Binder variants against Transmembrane protein 120B

The target is Transmembrane protein 120B from Neognathae.

Target sequence: MRVQLERCCGEWRELEEEFRQLQETHKVYRQKLEEVTSLQTACSSSIHRQKKTLRDLKHSLQRCKPRATPEEFALIQQISTQIKERQNAFFDMEAYLPKKNGDHSSCLCCASCFHSGGA

Starting binder: SEIIRELEELIKEPDGAGEAADRVVRILQSGQPMSPKKRIQLLILGLRILKIMAEQDLQKPSKANQ

Predicted starting complex, target first:
Amino acid sequence: MRVQLERCCGEWRELEEEFRQLQETHKVYRQKLEEVTSLQTACSSSIHRQKKTLRDLKHSLQRCKPRATPEEFALIQQISTQIKERQNAFFDMEAYLPKKNGDHSSCLCCASCFHSGGA
Amino acid sequence: SEIIRELEELIKEPDGAGEAADRVVRILQSGQPMSPKKRIQLLILGLRILKIMAEQDLQKPSKANQ
């Protein structure tokens, strides 16, 4: 009786220690997750800013085409190609960025802006 | 060309590339007369600034890790 009870108490203490170790591990992973989430938020914000700038440059480029000389037209075509390549690169990068918590808040009504993408 | 020089100096400052990009867009959207050559120069500069911003994003988060 007493020996069996002591064995049970020993097993309980081992479980408590294992649980304590798991809690510490979980705390470390939670801290790393917060760091990754913060970095992803900063990257998402920077990517959206750069996409907007690129869209505005593309719009301004279209205003050059009617009055361009032949030499300027060749440069405009090269610039247009670079803009398209940059837009494609941002599209690929967005596949790795989380949506804002998956929540469909009013902020995610701006997701329509991303979906309409041609502008 | 004095505006382009100012923007190139701003790019050299820490965190100046974002501001430089905003200024390029504002100049392009201002409606002020400018030559097609100058507009093309500003467009090329804007693309250069975007490249710099993208390169900084890849480096800063990696080095700024606490």

Every structure and binding effect described here is computed rather than measured.

What does the replacement R39Y do to binding? In the starting binder, which serves as the reference, R39 on helix 3 hydrogen-bonds to target S60, rests against C64 and lies near the like-charged R63. Predicted binding suffers greatly. The design cannot be placed reliably on the target. Tyrosine removes the charge repulsion, but its rigid ring may fit poorly where the flexible arginine lies.

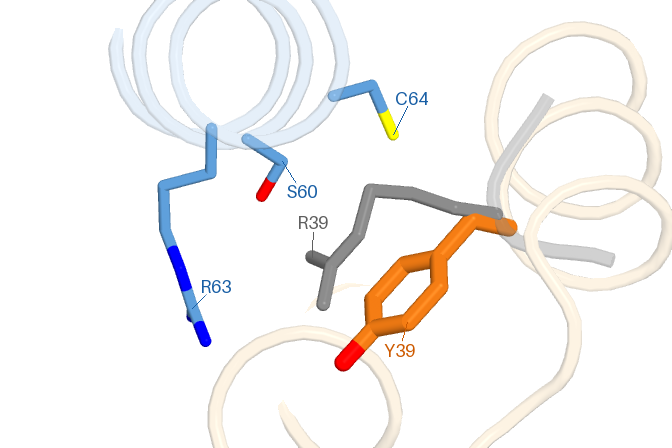
Binder replacement R39Y, with the old side chain in gray, the new one in orange and target S60, R63 and C64 in blue. Throughout, dashed lines are the polar contacts of just the one model drawn; the text goes by what most predictions agree on, which may be fewer bonds.

Does the L28G design, which changes a helix 2 leucine lying against target S60, bind more tightly than the reference? No, binding is predicted to be far weaker. No dependable model of the complex emerges. Glycine has no side chain to pack with and tends to loosen helices, and either could account for the loss.

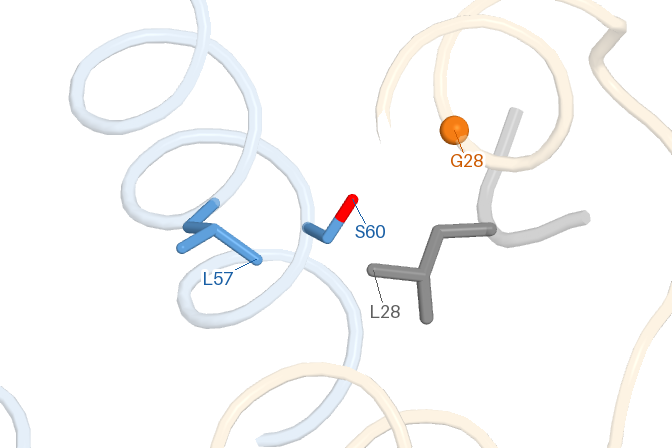
Binder replacement L28G beside target L57 and S60.

Does L50A compromise recognition of the target? The binder's L50, on helix 3, nestles against target Q50, T53 and L54. Yes, predicted recognition is severely compromised. The binding arrangement becomes uncertain, and alanine is probably too short to cover the surface that leucine buries.

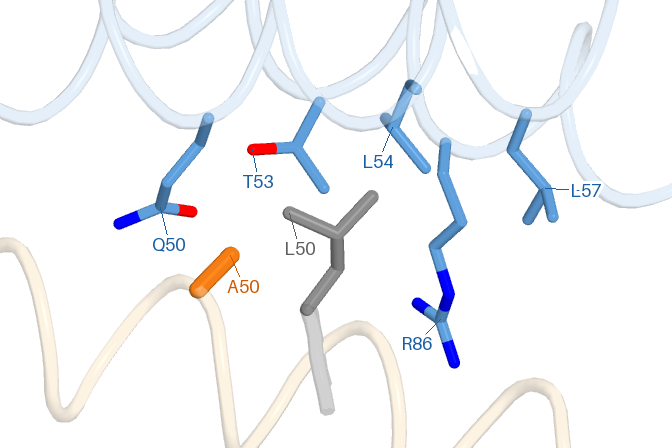
Binder replacement L50A with target Q50, T53, L54, L57 and R86.

How does binding respond to G18Q, at a helix 2 glycine whose backbone hydrogen-bonds to target R49? Binding suffers in the prediction. The modelled complex is too uncertain to show new contacts, though a long polar side chain may be hard to accommodate so close to the target's arginine.

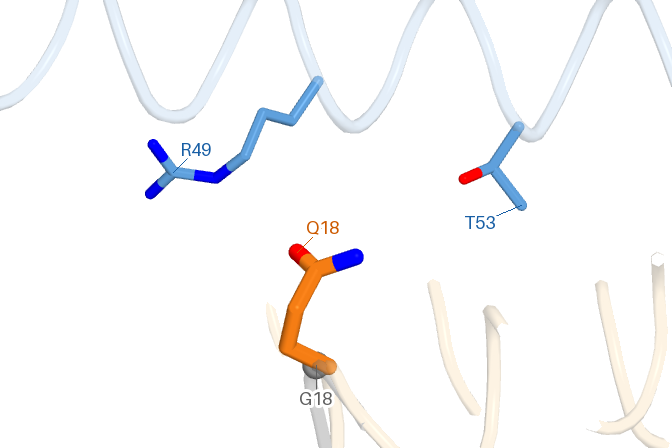
Binder replacement G18Q near target R49 and T53.

Is binding tighter with L28F, which puts an aromatic ring in place of the binder leucine touching target S60? No, it is expected to be much weaker. No trustworthy placement is found for this design. Taken with the glycine result, this suggests that the site suits a medium-sized side chain with some flexibility.

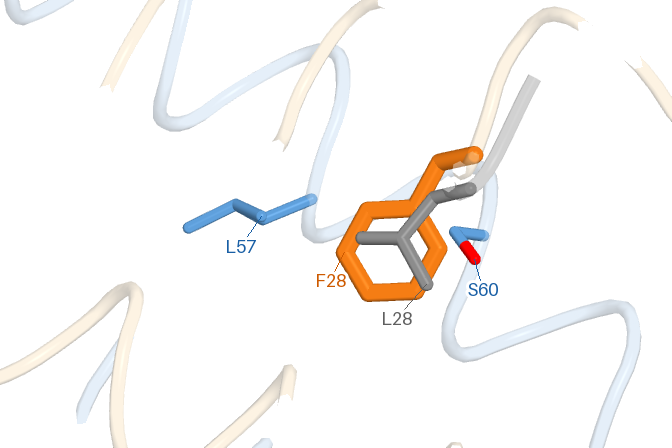
Binder replacement L28F, overlaid on the earlier design's pose, with target L57 and S60.

Is recognition impaired by V25Y, at the helix 2 valine that sits against target T53 and D56? Yes, computed recognition is badly impaired. Where the binder would sit is unclear. A plausible reading is that the helices approach too closely here to admit tyrosine in place of the compact valine.

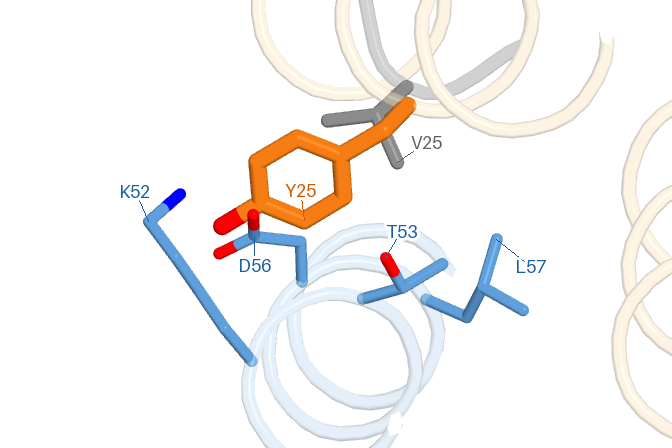
Binder replacement V25Y, overlaid on the earlier design's pose, with target K52, T53, D56 and L57.

What is the effect of P36M, at a helix 3 proline that only grazes target R67 and E72? Predicted binding improves greatly. The methionine packs against target C64, R67 and E72. Elsewhere, binder R39 loses its hydrogen bond to target S60 and its closeness to R63, and binder L47 loses contact with target L57. The longer, flexible side chain probably fills space that proline cannot reach, and it may also suit the helix better. P36M is carried forward, and this design becomes the reference.

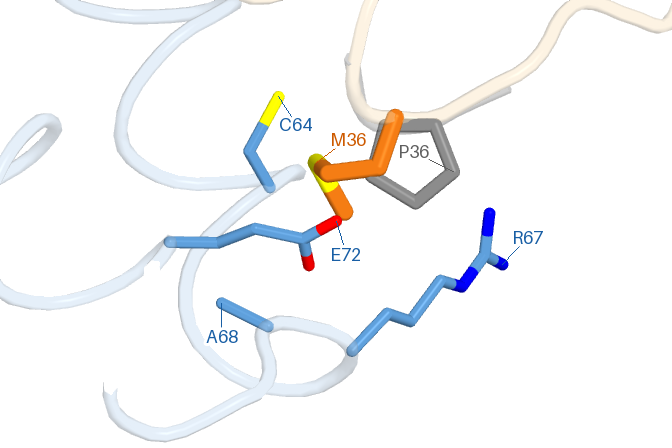
Binder replacement P36M, with the old binder overlaid on the new pose, beside target C64, R67, A68 and E72.

Does K51D, which reverses the charge of a helix 3 lysine just brushing target R86, give tighter binding than the new reference? No, predicted binding is essentially unchanged. The aspartate forms a salt bridge with target R86, and binder L47, M53 and D57 gain packing against target R86, R49 and S46, respectively. However, binder D57 loses its hydrogen bond to target Q50. These changes may cancel, especially as an exposed salt bridge must compete with water. The reference keeps K51.

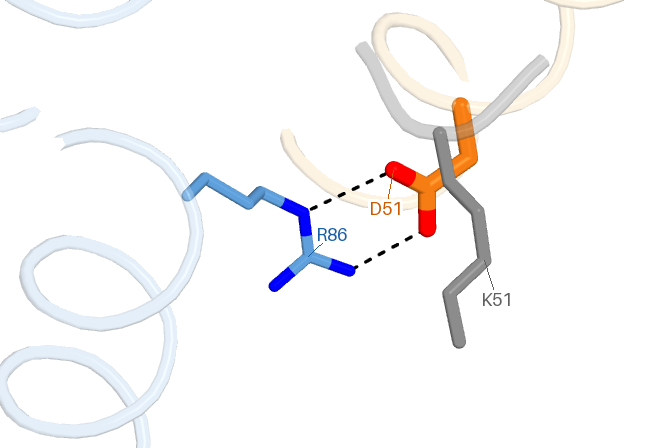
Binder replacement K51D beside target R86.

Does G18P, at the binder glycine whose backbone hydrogen-bonds to target R49, compromise recognition? No, recognition is predicted to be unaffected. Proline packs against target R49 in place of the hydrogen bond, apparently an even trade, and the replacement is not kept.

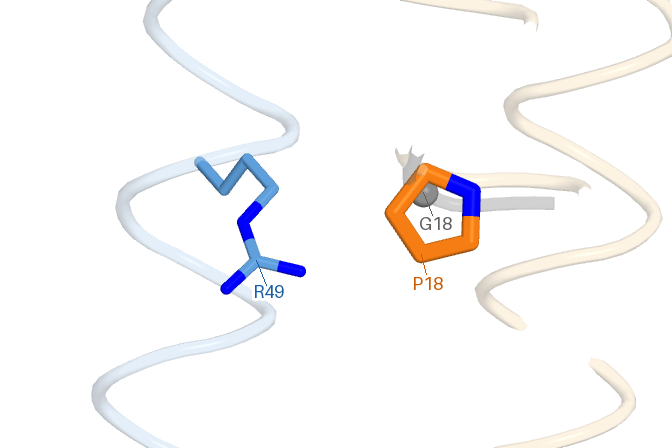
Binder replacement G18P beside target R49.

What happens to binding with L58F, at a helix 3 leucine that contacts target A111? Modelled binding is about the same. The phenylalanine finds no lasting partner on the target, which suggests that the contact with A111 contributes little. The reference keeps its leucine.

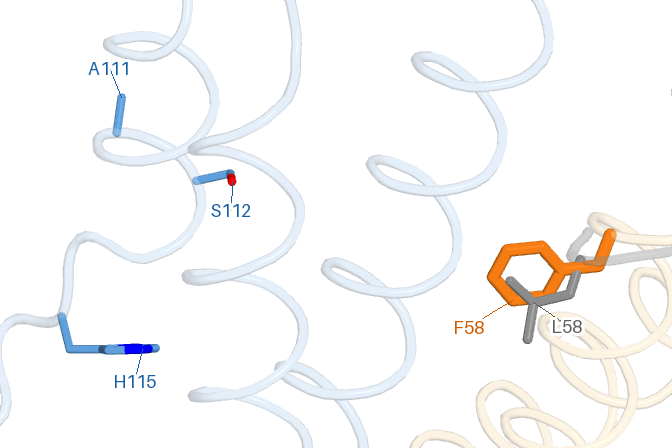
Binder replacement L58F with target A111, S112 and H115.

Does the binder hold more tightly with P61L, which replaces a proline late in helix 3 that has no stable contact with the target? Yes, it is predicted to bind more tightly. The leucine settles against target Q40, C43, Y96 and L97. Binder A54 also gains contact with target M93, and binder D57 with target C43 and M93, while binder I40 loses target I76. Leucine likely anchors this end in a largely hydrophobic patch, and removing proline may steady the helix. The reference now carries both P36M and P61L.

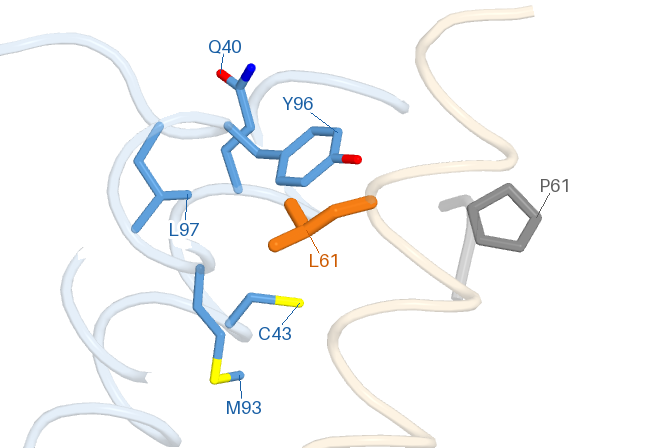
Binder replacement P61L, with the old binder overlaid on the new pose, among target Q40, C43, M93, Y96 and L97.

Is recognition harmed by L43I, at a helix 3 leucine lying against the target's L57, L61 and I79? No, computed recognition is essentially unaffected. Isoleucine touches the target's S60 and L61, while binder L47 loses contact with target I79. This hydrophobic stretch seems to tolerate different branching in a side chain of the same size. The reference stays as it is.

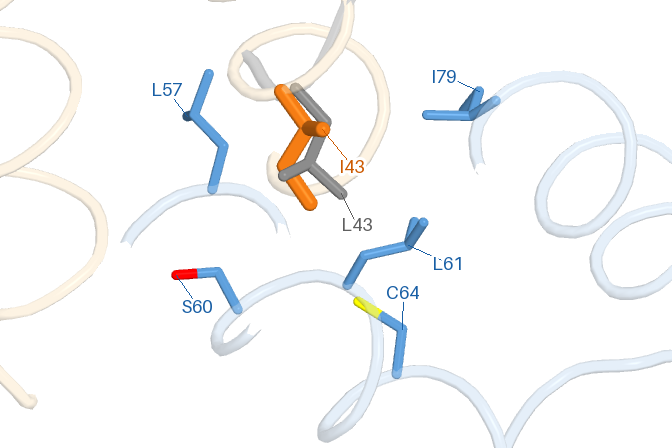
Binder replacement L43I with target L57, S60, L61, C64 and I79.

How does G18A affect binding, adding a methyl group where the binder's backbone hydrogen-bonds to target R49? Predicted binding is practically unaltered, and glycine stays. Like proline, alanine exchanges the hydrogen bond for packing against target R49. Compact residues appear acceptable here, although glutamine was tried in a binder lacking P36M, so the comparison with it is imperfect.

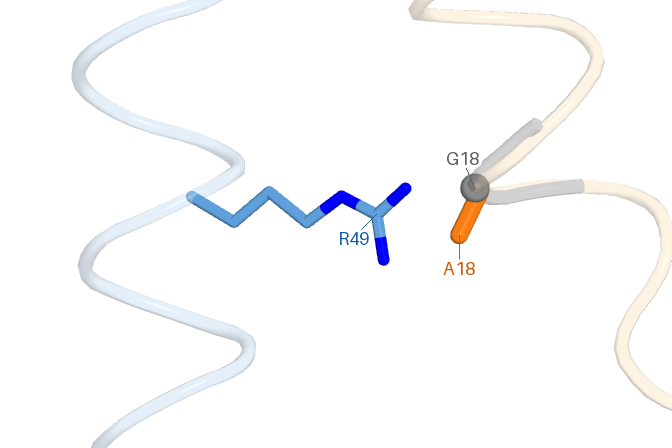
Binder replacement G18A beside target R49.

Does L61F bind more tightly than the reference, whose L61 packs against target Q40, C43, Y96 and L97? No, binding is expected to be weaker. Phenylalanine only skims target L39 and Y96. Binder D57 loses target C43 and M93, and binder L58 loses target Y96, although binder I40 and K51 gain contact with target I76 and R86, respectively. The ring is probably too bulky for the leucine's niche and unseats its neighbours, and the replacement is dropped.

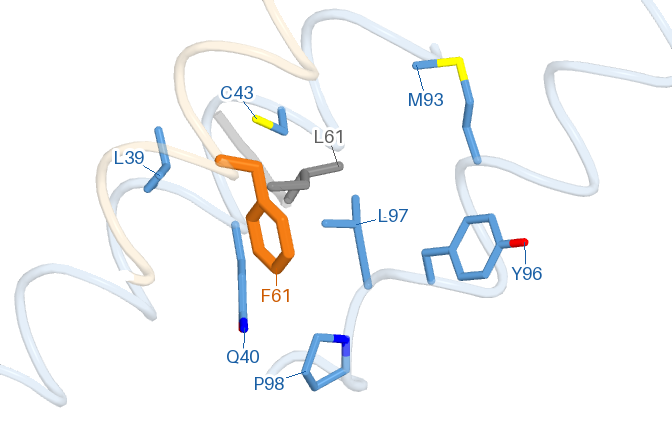
Binder replacement L61F with target L39, Q40, C43, M93, Y96, L97 and P98.

Does L28M, at the helix 2 leucine resting on target S60, compromise recognition? No, modelled recognition is about the same. Methionine keeps the contact with target S60 and also reaches L57. Being flexible and close to leucine in size, it plausibly fits where glycine and phenylalanine do not, though those were tried in the starting binder. The reference retains L28.

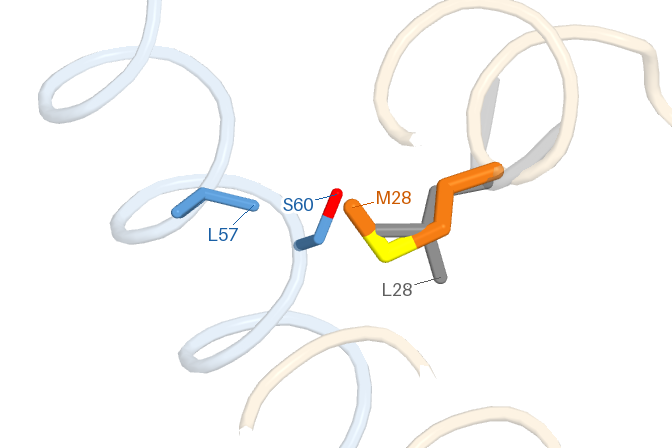
Binder replacement L28M beside target L57 and S60.

What does A54V do to binding, enlarging a helix 3 alanine that sits against target M93? Predicted binding suffers. Valine makes only glancing contact with target Q50. Binder D57 and L58 both lose target M93, and L58 also loses target Y96, while binder L61 picks up target L39. The branched side chain may wedge apart surfaces that alanine lets meet. Alanine stays.

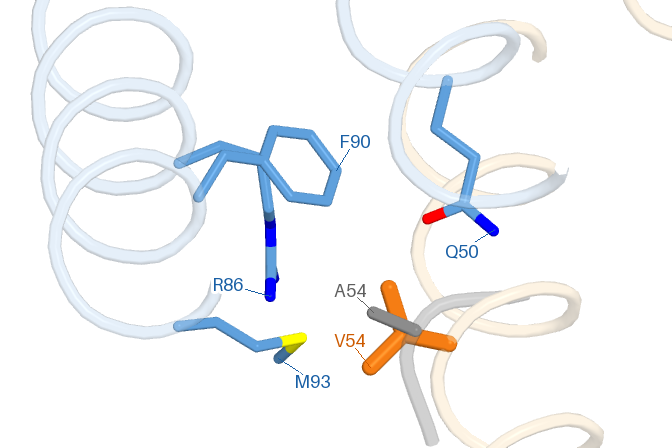
Binder replacement A54V with target Q50, R86, F90 and M93.

Is binding tighter with K51Y, at the helix 3 lysine that lightly touches target R86? No, it is predicted to be weaker. Tyrosine packs against target T25 and Y29, and binder I40 regains target I76. However, binder L47 loses target I79, and binder A54 and D57 lose target M93. Since aspartate is tolerated here, the likelier cause is the ring's bulk disturbing the packing along helix 3, rather than the loss of positive charge. The replacement is not kept.

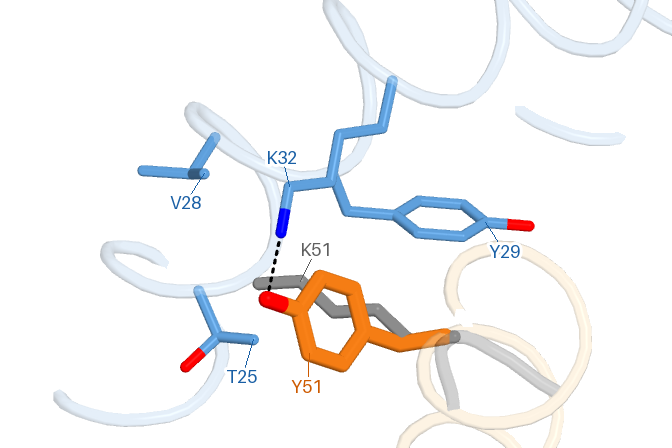
Binder replacement K51Y, with the old binder overlaid on the new pose, near target T25, V28, Y29 and K32.

The best design overall carries P36M and P61L, and it is predicted to bind far better than the starting binder, with a confidently modelled interface.

Its sequence: SEIIRELEELIKEPDGAGEAADRVVRILQSGQPMSMKKRIQLLILGLRILKIMAEQDLQKLSKANQ

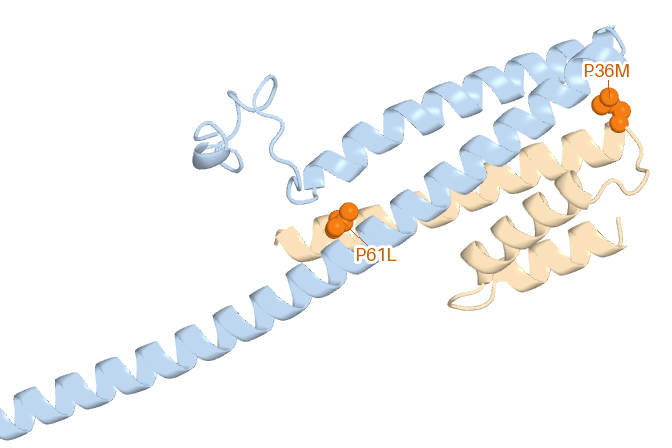
The whole final complex, with the target in pale blue, the binder in pale orange and the side chains introduced by P36M and P61L as orange spheres.

What, then, does this target want from a binder? The predictions favor a long helix 3 with a mostly hydrophobic face and a nonpolar anchor toward each end. Methionine at binder position 36 reaches target C64, R67 and E72, and leucine at position 61 fits among target Q40, C43, Y96 and L97. Between them, binder I40, L43, I44, L47 and L50 cover a strip that includes target L54, L57, L61, L75, I79 and I83. Binder position 43 accepts leucine or isoleucine, position 50 favors leucine over alanine, and position 54 favors a small alanine against target M93.

On helix 2, the predictions favor a compact residue at position 18, valine over tyrosine at 25, and leucine or methionine at 28. The modelled interface also has a salt bridge from binder D22 to target R49 and hydrogen bonds from binder D57 to target S46 and Q50, though no replacement tests either binder residue.

The predictions argue against proline at binder positions 36 and 61, against trimming L28 to glycine or L50 to alanine, and against glutamine at 18 or valine at 54. The aromatic replacements at 25, 28, 39, 51 and 61 all weaken predicted binding, and the one at 58 adds nothing. A new contact, even a salt bridge, does not by itself improve a design, so each is best weighed against what the rest of the interface gives up.